The target was a helix-turn-helix protein from Nocardia.

Target sequence: MTDDEPTTPATAVHHDQRRDVLTPARLVDKHGEYGQYGFTLGTLAYWRHIGYGPASFTLGRRVFYRRTDVEKWITEQEERTRRGGTAAA

Starting nanobody, numbered sequentially along the chain: EVQLVESGGGLVQPGRSLTLSCAASGFTVSSYIMGWYRQAPGKQRELVAAIVNVSTVYADSVKGRFTISRDNAKNSIYLQMNSLRPEDTALYYCAAFKEAMDARFYWGQGTQVTVSS

In silico complex, binder last:
Amino acid sequence: MTDDEPTTPATAVHHDQRRDVLTPARLVDKHGEYGQYGFTLGTLAYWRHIGYGPASFTLGRRVFYRRTDVEKWITEQEERTRRGGTAAA
Amino acid sequence: EVQLVESGGGLVQPGRSLTLSCAASGFTVSSYIMGWYRQAPGKQRELVAAIVNVSTVYADSVKGRFTISRDNAKNSIYLQMNSLRPEDTALYYCAAFKEAMDARFYWGQGTQVTVSS
């Protein structure tokens, strides 16, 4: 039974949002979906400490990120730092 | 090697301004996450401000009053502190964080800021 089929009682629309919860280990995995960005655990930890980087939350001592927050943050960094072949300023 | 030297601390009256400086050697400040921390007696060291690439972050308690800046030509960072309050009294540290596999922190010796009548 796939979770993309809404049925009672197995699945709900919110199941996809729960699947979109990431750990720091998933973000830094060089072979994972975010490996191209070169995140490291130390960098992610320091970003959380200073209030920079993707939004995160904790359950006890465990840190999680929502995929949507990670994607939003990456997009914001691209827009903020984008430089074409010619700088406007 | 890596060194961070803070300066600019002193005794000032509430409501006045002070500028802290941190001169770095052994690395380029634009390649690190640079920041200011402070520690009052009996309290934990807390972040005041940091620069990450082109972004700045501030502790809520100083937002709007303090400004961090970076001068790449002088390989230095600064903290402009306006509207100083007695609760800003602390030893202020410059900090550098290397974003790398071997992530490392570097700290200066600190400069004392005292806000009192």

All structures and changes in binding described here were computed, not measured.

The first mutant carried A to G at position 100, in the binder's CDR3, where the alanine had only grazed target T40 and T43. Computed binding went up, and the mutant became the baseline. The glycine met the same threonines just as lightly, so direct contact did not explain the gain. Removing the methyl group may have let the loop settle more comfortably against the target.

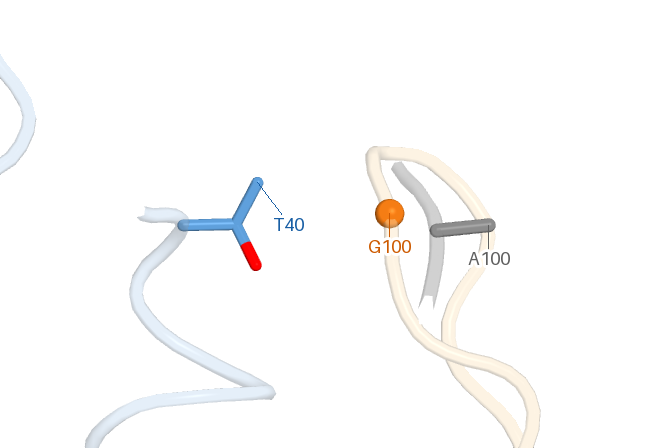
A to G at binder position 100, with the old residue in gray, the new one in orange and target T40 in blue. Each close-up shows one of several predicted models, with close polar atoms joined by dashes; the description keeps to bonds found in a majority of the models.

E to F at position 99 replaced a CDR3 glutamate that had rested against target T43 and hydrogen-bonded to it. Predicted binding was far weaker, and the glutamate was kept. The mutant could not be placed reliably on the target, perhaps because a bulky ring without a hydrogen-bonding group suited this polar spot poorly.

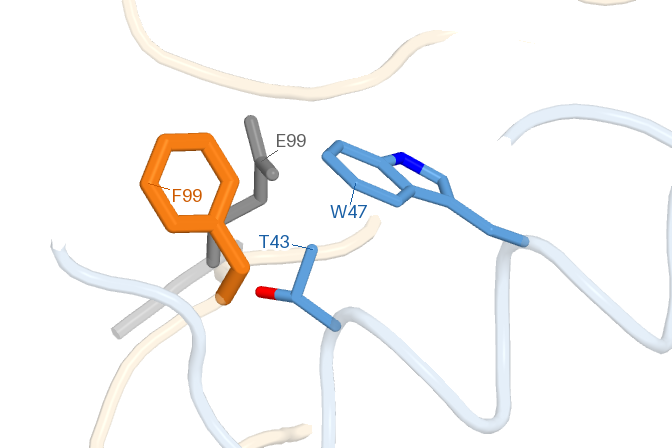
E to F at binder position 99, with target T43 and W47.

Also in CDR3, F to H at position 97 altered a ring that had lain across G42, T43 and Y46 on a target helix. The mutant greatly underperformed in silico and was set aside. No dependable bound arrangement emerged. Histidine is aromatic but smaller and more polar, suggesting that this surface favored a broad, nonpolar ring.

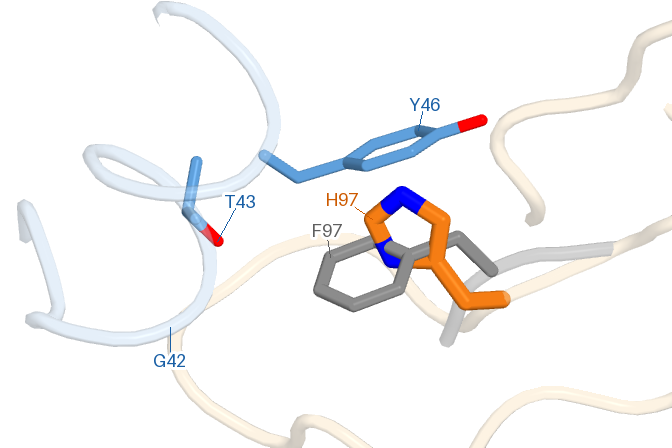
F to H at binder position 97, overlaid on the baseline's pose, with target G42, T43 and Y46.

In CDR2, S to D at position 55 changed a serine that had contacted target Y52 and hydrogen-bonded to target R80. The modelled interface improved, and the substitution joined G100 in the baseline. The aspartate stayed against Y52, added a hydrogen bond to it and formed a salt bridge with R80, although binder V57 lost contact with target I50. A somewhat longer polar side chain probably engaged this patch more fully.

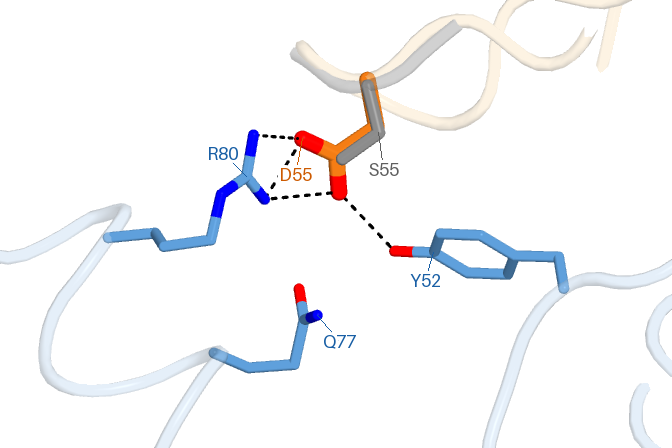
S to D at binder position 55, with target Y52, Q77 and R80.

F to V at position 97 exchanged the ring covering target G42, T43 and Y46 for a short, branched side chain. Computed binding went down, so the baseline stood. Valine reached only Y46, and a new hydrogen bond between binder D55 and target Q77 apparently did not make up for the reduced coverage of the helix.

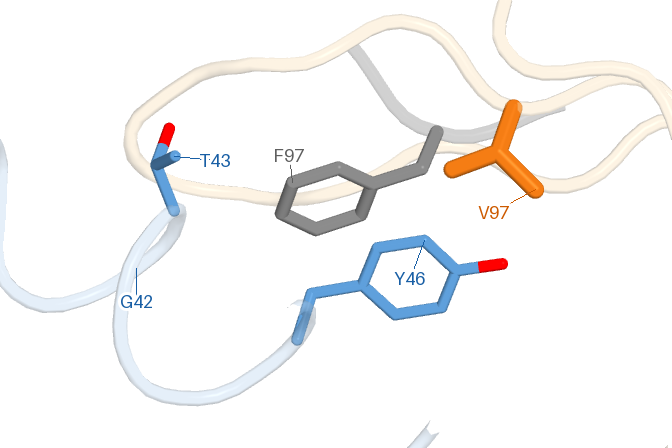
F to V at binder position 97, beside target G42, T43 and Y46.

G to R at position 100 put a long, charged side chain where glycine had brushed target T40 and T43. The substitution was predicted to be very harmful and was not retained. The mutant's placement was too uncertain for contacts to be assigned, but arginine may have crowded the loop or restricted its shape.

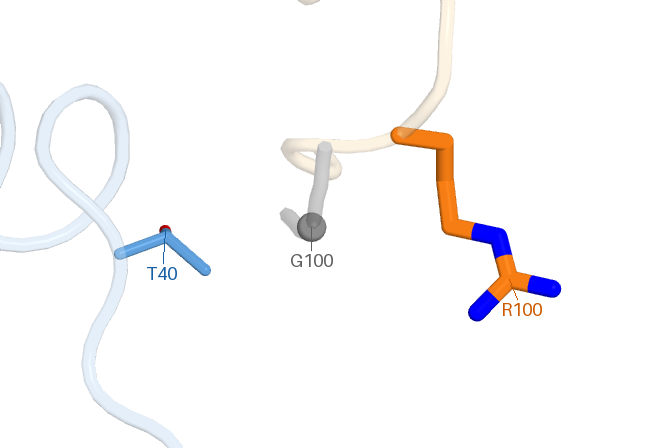
G to R at binder position 100, near target T40.

D to W at position 55 removed the aspartate that had lain against target Y52, hydrogen-bonded to it and paired with target R80. The modelled interface deteriorated sharply, and D55 stayed. No trustworthy complex was obtained. The large, mostly nonpolar indole plausibly fitted poorly and could not replace the polar interactions.

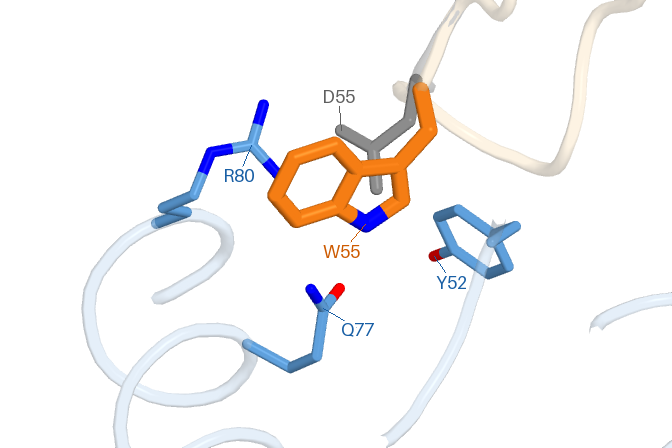
D to W at binder position 55, overlaid on the baseline's pose, with target Y52, Q77 and R80.

F to L at position 105 replaced a CDR3 ring that had leaned on target Y46. Predicted binding was much stronger, and L105 entered the baseline alongside D55 and G100. Leucine contacted the same tyrosine, so the contacts alone did not account for the gain. Its smaller, nonplanar side chain may have fitted better around Y46, which binder I33, Y37 and F97 also engaged.

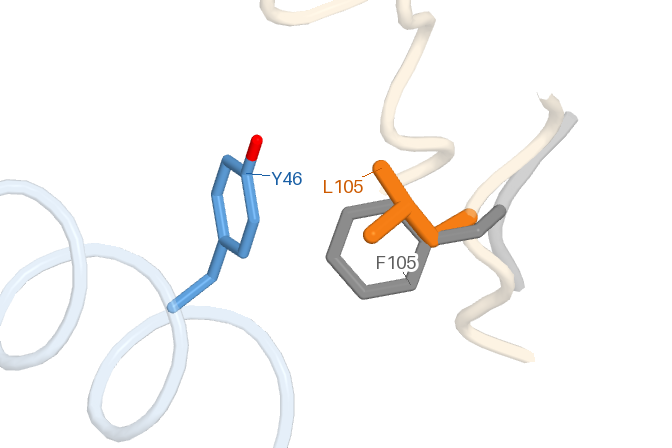
F to L at binder position 105, with target Y46.

F to L at position 97 changed the phenylalanine spanning target G42, T43 and Y46. Computed binding fell steeply, and the substitution was dropped. Leucine retained only the Y46 contact. Binder E99 lost its hydrogen bond to T43, while the backbone of binder G100 gained one to target T40. As with valine, hydrophobicity seemed insufficient without the flat ring, though the contacts did not clearly explain why leucine cost more.

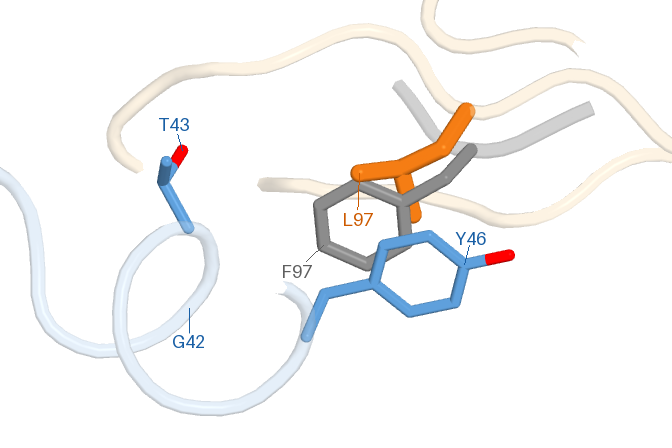
F to L at binder position 97, with target G42, T43 and Y46.

A to P at position 103 altered a CDR3 alanine in marginal contact with target G42. Predicted binding was essentially unchanged, and the baseline kept alanine. Proline sat more closely against G42, but that contact appeared to bring no net benefit.

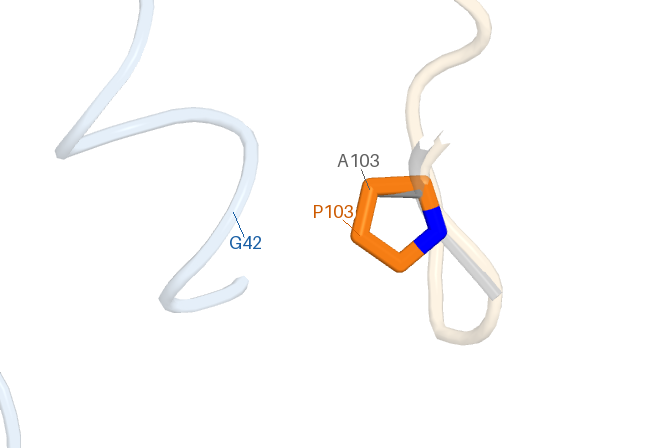
A to P at binder position 103, beside target G42.

D to Q at position 55 put a neutral amide in place of the aspartate that had hydrogen-bonded to target Y52 and formed a salt bridge with target R80. The mutant performed about as well as the baseline in silico and was not adopted. Glutamine lay against both residues and hydrogen-bonded to target Q77. Elsewhere, binder E99 switched its hydrogen bond from target T43 to W47, and the binder's G100 backbone bonded to target T40 and T43, while binder V57 and F97 lost contact with target Y52 and G42, respectively. The salt bridge thus seemed replaceable by other polar contacts.

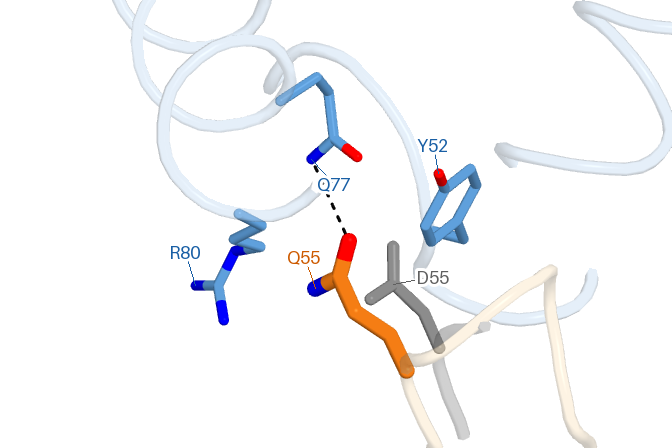
D to Q at binder position 55, with target Y52, Q77 and R80.

G to T at position 100 added a branched side chain where glycine had skimmed target T40 and T43. The mutant underperformed in silico, leaving the baseline intact. The new threonine made only faint contact with T40, and binder E99 lost its hydrogen bond to T43. Branching next to the backbone may have shifted the loop.

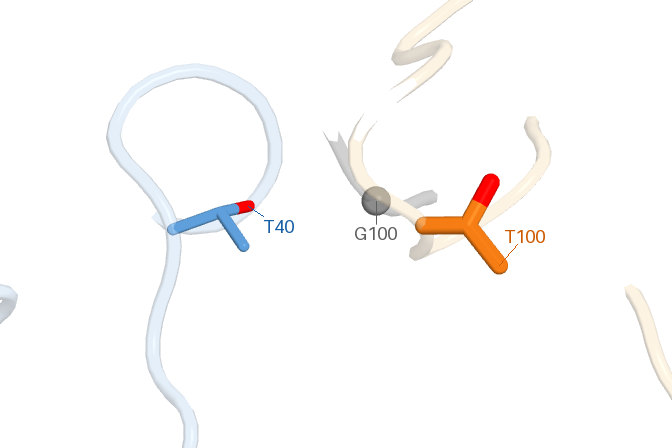
G to T at binder position 100, near target T40.

G to R at position 100 was then made on the baseline containing L105, again replacing the glycine that lightly touched target T40 and T43. Predicted binding was weaker, and glycine remained. Arginine only grazed those threonines, while the hydrogen bond from binder E99 moved from target T43 to W47. The side chain seemed to disturb the loop while contributing little itself.

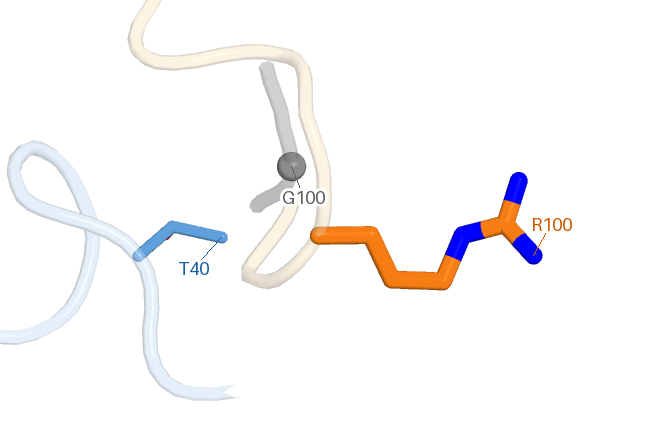
G to R at binder position 100 in the L105 background, near target T40.

G to P at position 100 introduced a cyclic residue at the same point of slight contact with target T40 and T43. The modelled interface deteriorated greatly, and the mutant was discarded. Proline made fuller contact with T40, so the contacts offered little explanation. Its constrained backbone probably opposed a loop shape available to glycine.

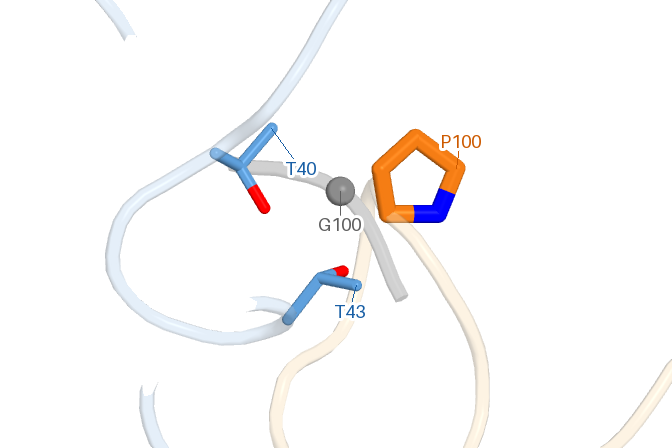
G to P at binder position 100, with target T40 and T43.

E to F at position 99 was repeated with D55 and L105 present, removing the glutamate that hydrogen-bonded to target T43. Computed binding went down sharply, and E99 was retained. The ring rested on T43 without that bond, and binder F97 lost contact with target G42. The likely cost combined a missing polar interaction with crowding of the loop.

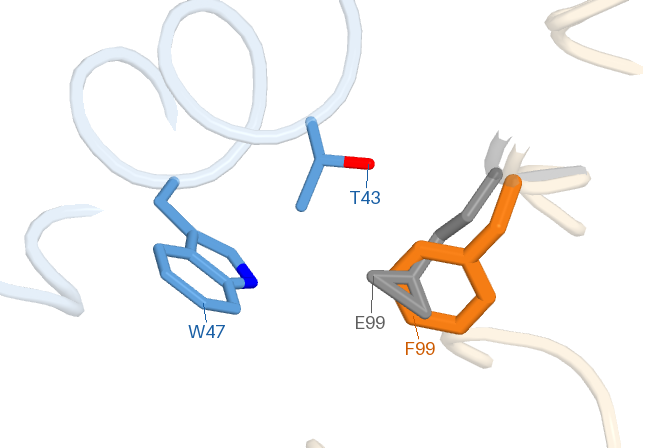
E to F at binder position 99 in the D55 and L105 background, with target T43 and W47.

V to I at position 57 lengthened a CDR2 side chain that had touched target Y52. The substitution was predicted to be harmless but of no clear help, and was not carried forward. Isoleucine reached target I50 as well as Y52. The binder's G100 backbone gained hydrogen bonds to target T40 and T43, and binder E99 traded its bond to T43 for one to target W47. However, binder D55 lost its hydrogen bond to Y52, and binder F97 its contact with target G42. These gains and losses may have cancelled.

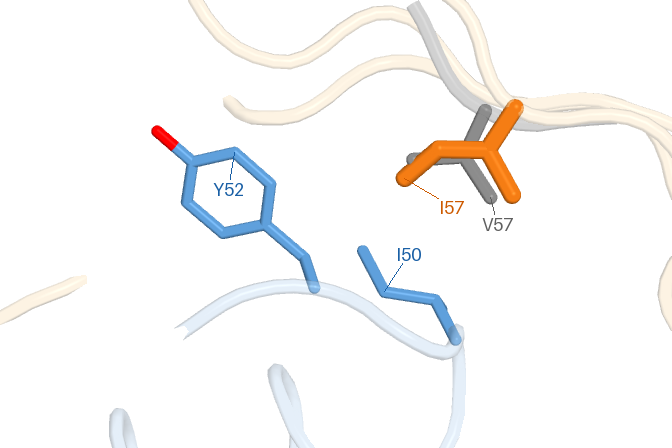
V to I at binder position 57, with target I50 and Y52.

G to A at position 100 restored the starting residue where glycine had brushed target T40 and T43. The substitution was predicted to be harmful, so glycine stayed. Alanine made the same light contacts, but binder E99 lost its hydrogen bond to T43, suggesting that even a methyl group could unsettle the loop.

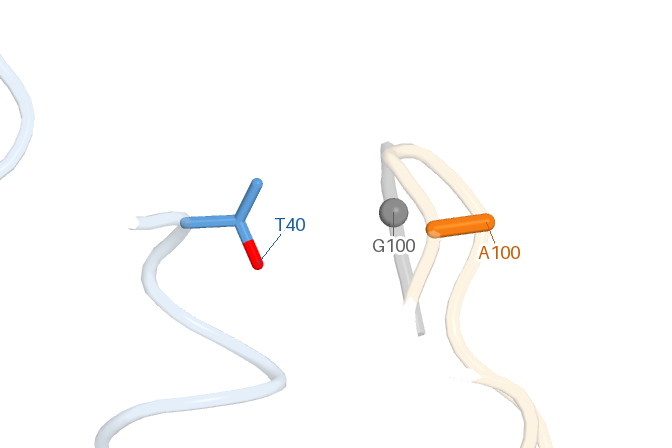
G to A at binder position 100, near target T40.

The best design overall combined S to D at position 55, A to G at position 100 and F to L at position 105. It far outperformed the starting nanobody in silico, and its interface was predicted with confidence.

Final sequence: EVQLVESGGGLVQPGRSLTLSCAASGFTVSSYIMGWYRQAPGKQRELVAAIVNVDTVYADSVKGRFTISRDNAKNSIYLQMNSLRPEDTALYYCAAFKEGMDARLYWGQGTQVTVSS

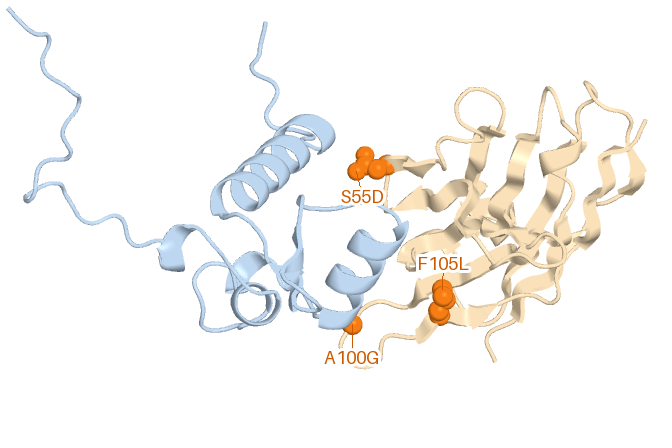
The final complex, with the target in pale blue, the binder in pale orange and side chains differing from the start as orange spheres.

Taken together, the predictions favored a binder that surrounded target Y46 with the nonpolar side chains of I33, F97 and L105. Position 97 preferred phenylalanine to histidine, valine or leucine, whereas position 105 did much better with leucine than with phenylalanine. In the binder's framework, Y37 hydrogen-bonded to target Y46 and H49, and L47 contacted target I50, while binder V52 and V57 lay against target Y52. Of these supporting positions only 57 was varied, and it tolerated isoleucine.

The predictions also favored a medium-sized polar residue, aspartate or glutamine, at binder position 55 facing target Y52 and R80, glutamate at position 99 within reach of target T43 or W47, and glycine at position 100. They argued against bulky aromatic residues at positions 55 and 99, against giving up the phenyl ring at position 97, and against every side chain tried at position 100.